The target is 50S ribosomal protein L22, or possibly one domain of it: MLRYAYKPKSSRNAKAYGYGLRISRKHSQEICRKLRGMRLDKAKKFLEDLLEKRVSLNGKYYTKAAGEILKLLKSAEKNAEAKGLELEKLFVHLSAHRGWTFRRPRRFKLRGQTQRITHIQVVLEER

The starting binder is a nanobody of 125 residues: DVQLVESGGGSVQAGGSLRLSCAASGKTDSIYYMGWFRQAPGKEREGVAAGDMRDNIMYYADSVKGRFTVSLDNAENTVYLQMNSLKPEDTALYYCAASKSPRDYEDFWKNPDYWGQGTQVTVSS

A model of the two together, with the target as the first chain:
């Protein structure tokens, strides 16, 4: 029961979902904003270039988020291939959402940890 | 109409660092790319690093990736090149370049519109 933020305009689409990823939501959102609307091949190349430090975005490489998003793009690509979509015509839609469990306020205790949990939705749509 | 002025060149031992800067002046509206090229003695000029002023995306040649960092100050129309872990092979005349065209990065790499006069970087063993 996954609700995707992006609603495809065509039945020629494929999806992937990254649930409970231990990566920064802010970093993921910055990458998602850059990749939104890109061709799939260009988006994969951009992430590969970030991982190899041939490209930086806002002075950063986003290694953990870039790696996880690249894995999701490849997963969505395999789903697209299985549906008979034309891979060269696929365009990327991504969203990143907060997924961490809200902790109750602590009274006297000095302890408290917030884990960075991010959900990432991938939609590849043929154009 | 656009003038580019480099500074920060000099001599350094291998393993050292230098920071170059390049300020653009004149009709600087709509500069899309600024970046750095270099030319070593007896070699062709090559691209080193460049920045897209609109998207804050930086591009690096394989020979400098992970060692050099380019950064932009859009308010001052200035590009910087932080060069770390310098090698004797990095010895070259370093040129600042800029383009007003909304070209893609590969077109900037081939034919930028404006050039500075260059600043010498020398890395000794």
């Amino acid at each position: 029961m996954l609700r995707y933020a992006y609603k495809p305009k065509s039945s020629r689409n494929a999806k992937a979902y990254g649930y409970g990823l231990r990566i920064s939501r802010k970093h993921s959102q910055e990458i998602c904003r850059k990749l939104r609307g890109m061709r799939l091949d260009k988006a994969k190349k951009f992430l590969e270039d970030l991982l190899e430090k041939r490209v930086s975005l806002n002075g950063k490489y986003y290694t953990k988020a870039a790696g996880e998003i690249l894995k999701l793009l490849k997963s969505a690509e395999k789903n697209a291939e299985a549906k008979g979509l034309e891979l060269e015509k696929l365009f990327v839609h991504l969203s990143a959402h907060r997924g961490w469990t809200f902790r109750r306020p602590r009274r006297f205790k000095l302890r408290g940890q917030t884990q960075r949990i991010t959900h990432i939705q991938v939609v590849l749509e043929e154009r | 109409d656009v003038q580019l002025v480099e500074s920060g060149g000099g001599s350094v031992q291998a393993g050292g660092s230098l920071r170059l800067s390049c300020a653009a002046s004149g009709k600087t509206d709509s500069i899309y790319y600024m970046g750095w090229f270099r030319q070593a003695p007896g070699k062709e000029r090559e691209g080193v690093a460049a920045g897209d002023m609109r998207d804050n995306i930086m591009y690096y040649a394989d020979s400098v990736k992970g060692r050099f960092t380019v950064s932009l100050d859009n308010a001052e129309n200035t590009v910087y090149l932080q060069m770390n872990s310098l090698k004797p092979e990095d010895t070259a005349l370093y040129y600042c370049a800029a383009s007003k065209s909304p070209r893609d990065y590969e077109d900037f790499w081939k034919n930028p519109d404006y050039w500075g006069q260059g600043t010498q970087v020398t890395v000794s063993s």

Residues are numbered sequentially along each chain, without an antibody numbering scheme. All structures and binding changes described here are computed, not measured in the laboratory.

The site centers on target residues 52 to 58, together with the helical residues Lys34 and Phe46. Binder residues Asn56, Met58 and Tyr60 form backbone hydrogen bonds with target Asn58, Ser56 and Arg54, respectively, much like paired strands. Within CDR2, Asp55 forms a salt bridge with target Lys34, Ile57 rests against target Lys34, Phe46 and Leu57, and Tyr59 lies on target Val55. In the binder's framework, Lys65 forms a salt bridge with target Glu52.

## Candidate 1: N56D+Y59K

N56D+Y59K ranks far lower than the starting design. Binder Asn56 has a further hydrogen bond to target Asn58 besides the backbone one, and aspartate removes its side-chain donor while adding a charge. Lysine replaces the ring lying on target Val55. Either could matter, but the complex is too uncertain to assign new contacts.

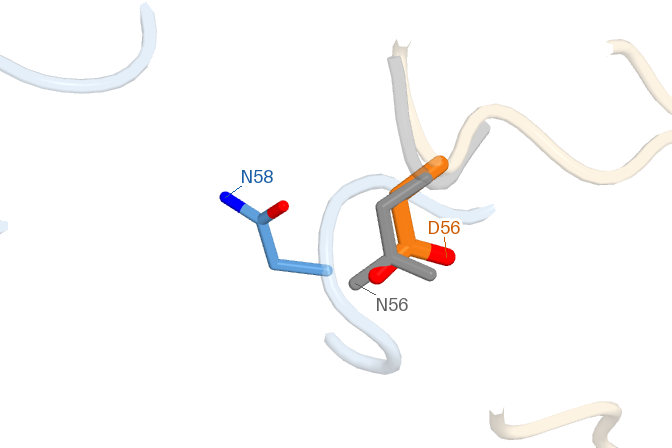
N56D beside target Asn58, with the old side chain in gray, the new one in orange and target residues in blue. Each close-up shows one of several predicted models, with close polar atoms joined by dashes; some don't hold up in repeat predictions, and the text doesn't count them.

## Candidate 2: Y59F

The calculation disfavors Y59F. Phenylalanine keeps a ring that could cover target Val55, yet no reliable binding arrangement emerges. The tyrosine hydroxyl appears to matter, although the original contacts do not show why.

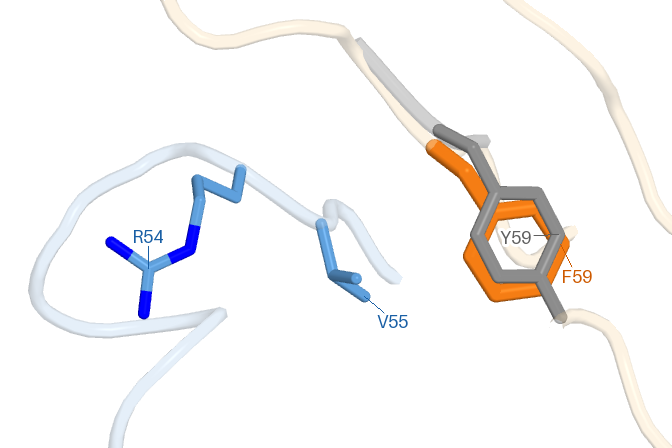
Y59F near target Arg54 and Val55.

## Candidate 3: D55K+N56Q+I57L+Y59K

D55K+N56Q+I57L+Y59K comes out far behind in the prediction, with no dependable placement on the target. Lysine at binder position 55 would face target Lys34 with a like charge, a plausible penalty. The edits also lengthen the amide at 56, shift the branching at 57 and remove the ring at 59, so no single cause can be identified.

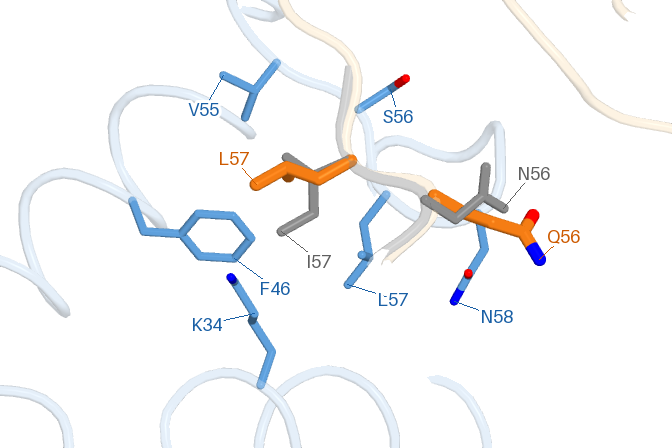
I57L and N56Q among target Lys34, Phe46, Leu57 and Asn58.

## Candidate 4: D55Y+N56S+I57A+Y59D

D55Y+N56S+I57A+Y59D is predicted to impair binding severely, and the docking is again unresolved. The binder gives up its charge partner for target Lys34, its amide beside Asn58 and much of the nonpolar surface covering Phe46 and Val55. These losses probably add up.

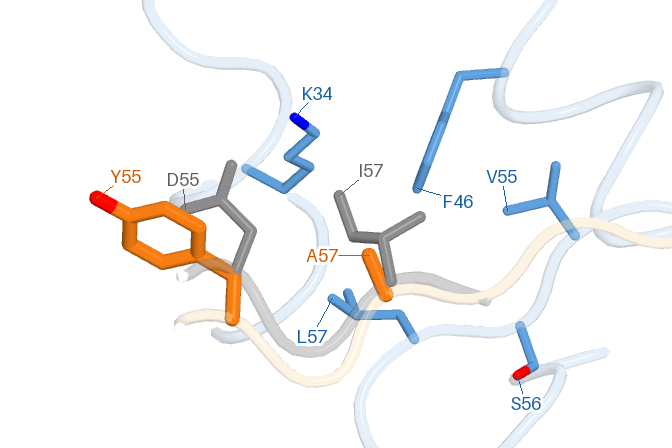
D55Y and I57A near target Lys34, Phe46 and Leu57, with the variant laid onto the earlier design's pose.

## Candidate 5: P102A+W109R

P102A+W109R ranks higher than the starting design and becomes the best design so far. Both positions lie in CDR3, and neither touches the target consistently before or after, so contacts do not explain the gain. Replacing a rigid proline and a bulky tryptophan may act indirectly through the loop's conformation.

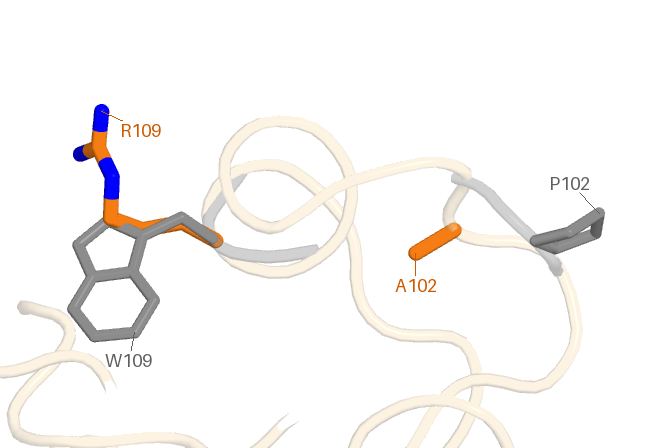
P102A and W109R, with the old binder laid onto the new pose and no target residue close enough to draw.

## Candidate 6: I57G+M58L

I57G+M58L is strongly disfavored against the best design so far, and its position on the target is uncertain. Glycine removes the side chain resting on target Lys34 and Phe46 and makes the backbone more flexible. That may also unsettle the neighboring backbone bond from binder position 58 to target Ser56, though leucine could contribute.

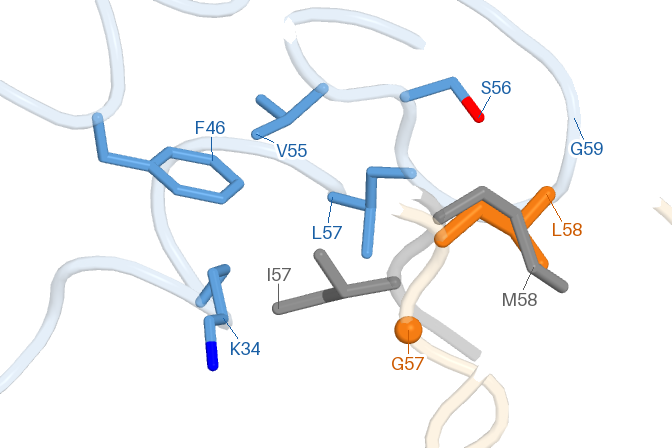
I57G and M58L near target Lys34, Phe46 and Ser56, with the variant laid onto the earlier design's pose.

## Candidate 7: Y32K+N56G+K100V+R103S

Y32K+N56G+K100V+R103S comes out behind in the prediction. Binder Gly56 keeps the backbone bond to target Asn58 but loses the additional hydrogen bond. Binder Tyr60 gains contact with target Val55 and a hydrogen bond to Ser56, apparently without compensating. The missing amide is a reasonable suspect, but the CDR1 and CDR3 edits may act indirectly despite having no lasting target contacts.

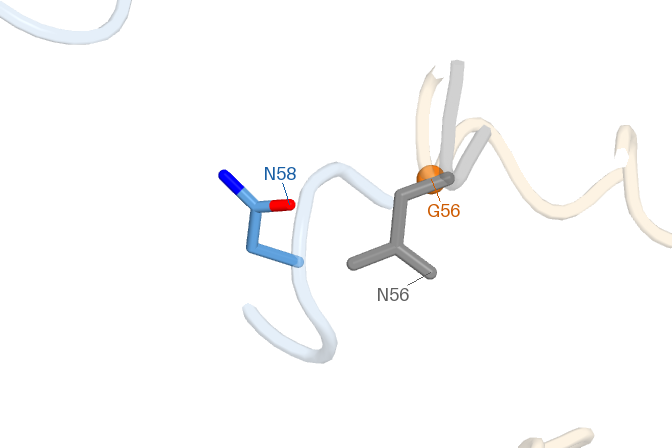
N56G beside target Asn58.

## Candidate 8: I57V

I57V is predicted to improve binding and is carried forward. Valine is one methylene group smaller than isoleucine and still rests on target Lys34 and Phe46. It retains the branching near the backbone that suits an extended strand. The smaller group may fit more comfortably, although the unchanged contact partners cannot establish this.

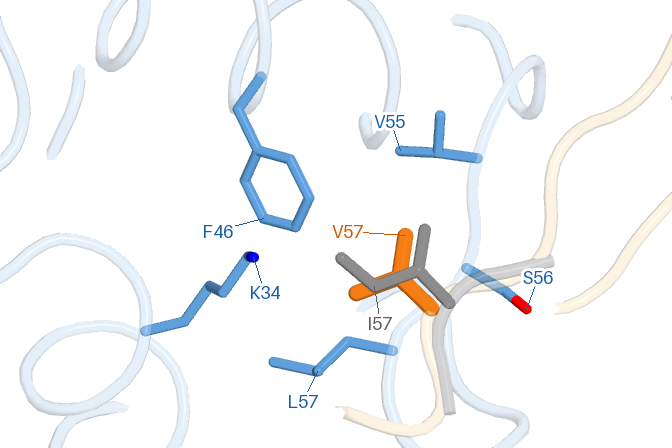
I57V among target Lys34, Phe46, Val55, Ser56 and Leu57.

## Candidate 9: M53R+M58S+D107E+F108Y

The calculation favors M53R+M58S+D107E+F108Y, which becomes the best design so far. Binder Ser58 makes the same backbone bond to target Ser56 that methionine did, while positions 53, 107 and 108 have no persistent target contact in either form. A small polar side chain may suit position 58, but the contacts do not account for the gain, which belongs to the edits as a group.

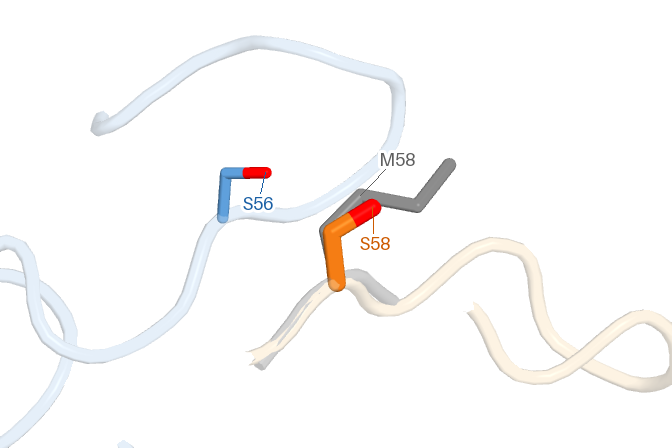
M58S opposite target Ser56.

## Candidate 10: N56I+S58Y

N56I+S58Y ranks far below the best design so far and yields no trustworthy complex. Isoleucine cannot offer the side-chain hydrogen bonding of binder Asn56, which now also nestles against target Asn58. Tyrosine adds a large ring opposite target Ser56, and either change might disturb the backbone pairing.

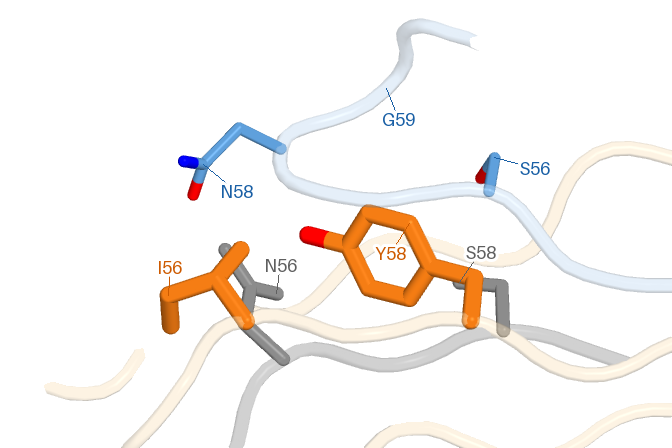
N56I and S58Y near target Ser56, Asn58 and Gly59.

## Candidate 11: D55S+S58L

With D55S+S58L, predicted binding is greatly impaired. Binder Leu58 preserves the backbone bond to target Ser56, but Ser55 only grazes target Lys34, Leu57 and Asn58. Losing the salt bridge to Lys34 is the likeliest explanation, though leucine's bulk may add to the cost.

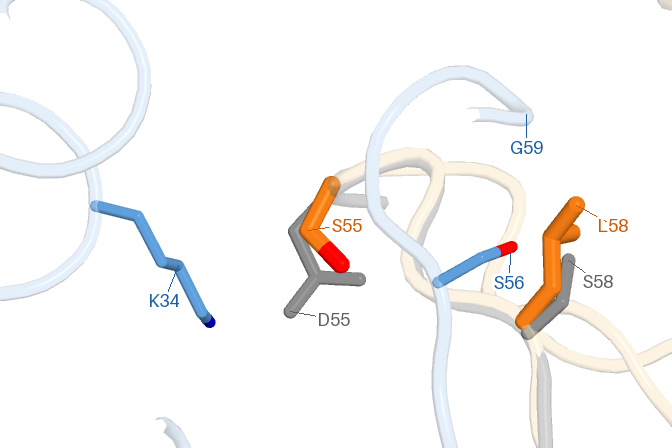
S58L and D55S near target Lys34, Ser56 and Gly59.

## Candidate 12: N56R+S58N

N56R+S58N ranks lower than the best design so far. Both positions keep their backbone bonds, and binder Arg56 still lies against target Asn58. As with glycine, however, the additional hydrogen bond disappears. This suggests that the short amide has a useful geometry, although S58N prevents a clean attribution.

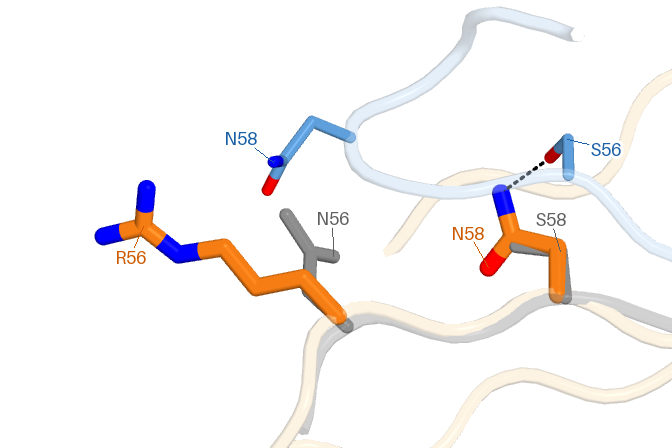
N56R and S58N beside target Asn58 and Ser56.

## Candidate 13: V57Q

V57Q falls far behind in the prediction, and the binder cannot be placed reliably. In the best design so far, Val57 rests on target Phe46. Glutamine substitutes a longer, flexible, polar side chain, probably a poor match for that aromatic surface.

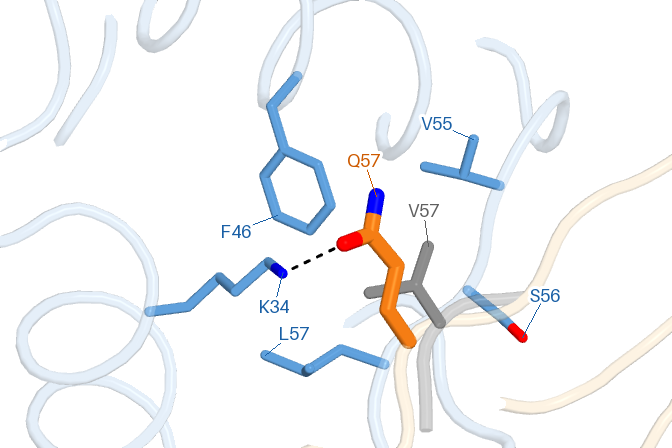
V57Q near target Lys34, Phe46 and Leu57.

## Candidate 14: D55Y+S58M+K100V+K110R

D55Y+S58M+K100V+K110R is heavily disfavored by the calculation. Binder Tyr55 merely brushes target Lys34, Leu57 and Asn58, and the salt bridge is gone. Binder Met58 keeps its backbone bond to target Ser56, while positions 100 and 110 remain without stable target contacts. The resemblance to candidate 11 points to the lost negative charge.

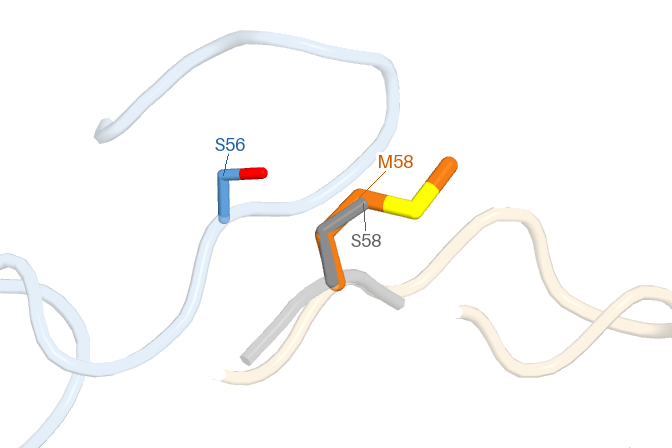
S58M opposite target Ser56.

## Candidate 15: V57I+S58M

V57I+S58M, which restores the starting residues at both positions, ranks lower than the best design so far. Binder Ile57 reaches target Lys34 as well as Phe46, and Met58 keeps the backbone bond to target Ser56. Extra contact therefore need not help. The result agrees with candidate 8 but does not isolate an effect at position 58.

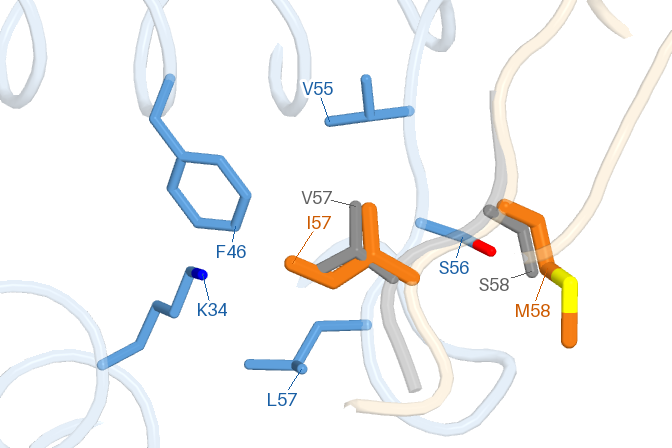
V57I and S58M near target Lys34, Phe46 and Ser56.

## The resulting design

The best design overall is candidate 9, which carries M53R+I57V+M58S+P102A+D107E+F108Y+W109R. It ranks far higher than the start, and its interface is predicted with confidence.

Its sequence is: DVQLVESGGGSVQAGGSLRLSCAASGKTDSIYYMGWFRQAPGKEREGVAAGDRRDNVSYYADSVKGRFTVSLDNAENTVYLQMNSLKPEDTALYYCAASKSARDYEEYRKNPDYWGQGTQVTVSS

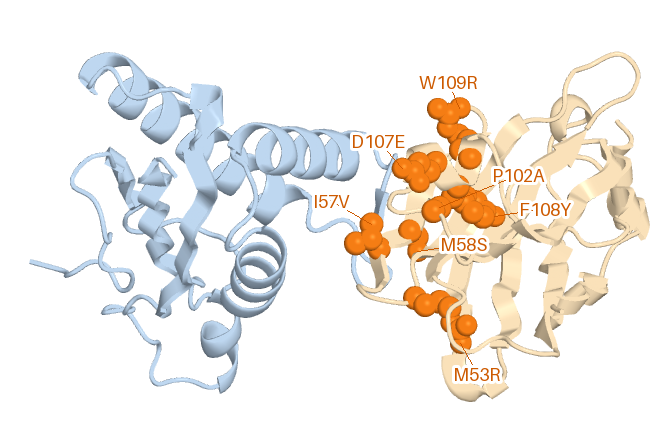
The whole final complex, with the target in pale blue, the binder in pale orange and side chains that differ from the start as orange spheres.

The predictions favor a binder whose positions 56, 58 and 60 pair through the backbone with target Asn58, Ser56 and Arg54. The clearest side-chain preferences are a compact, branched, nonpolar residue at binder position 57 against target Phe46, with valine ahead of isoleucine, and tyrosine over phenylalanine at 59 against target Val55.

Combined edits suggest keeping a negative charge at binder position 55 for target Lys34, a short amide at 56 for target Asn58 and, more tentatively, a small serine at 58. Binder Tyr60 on target Arg54 and binder Lys65 at target Glu52 and Lys53 complete the interface, though neither is varied here. The calculations argue against removing the acid at 55, replacing the amide at 56 or putting a long polar side chain at 57, and they offer no support for adding bulk at 58.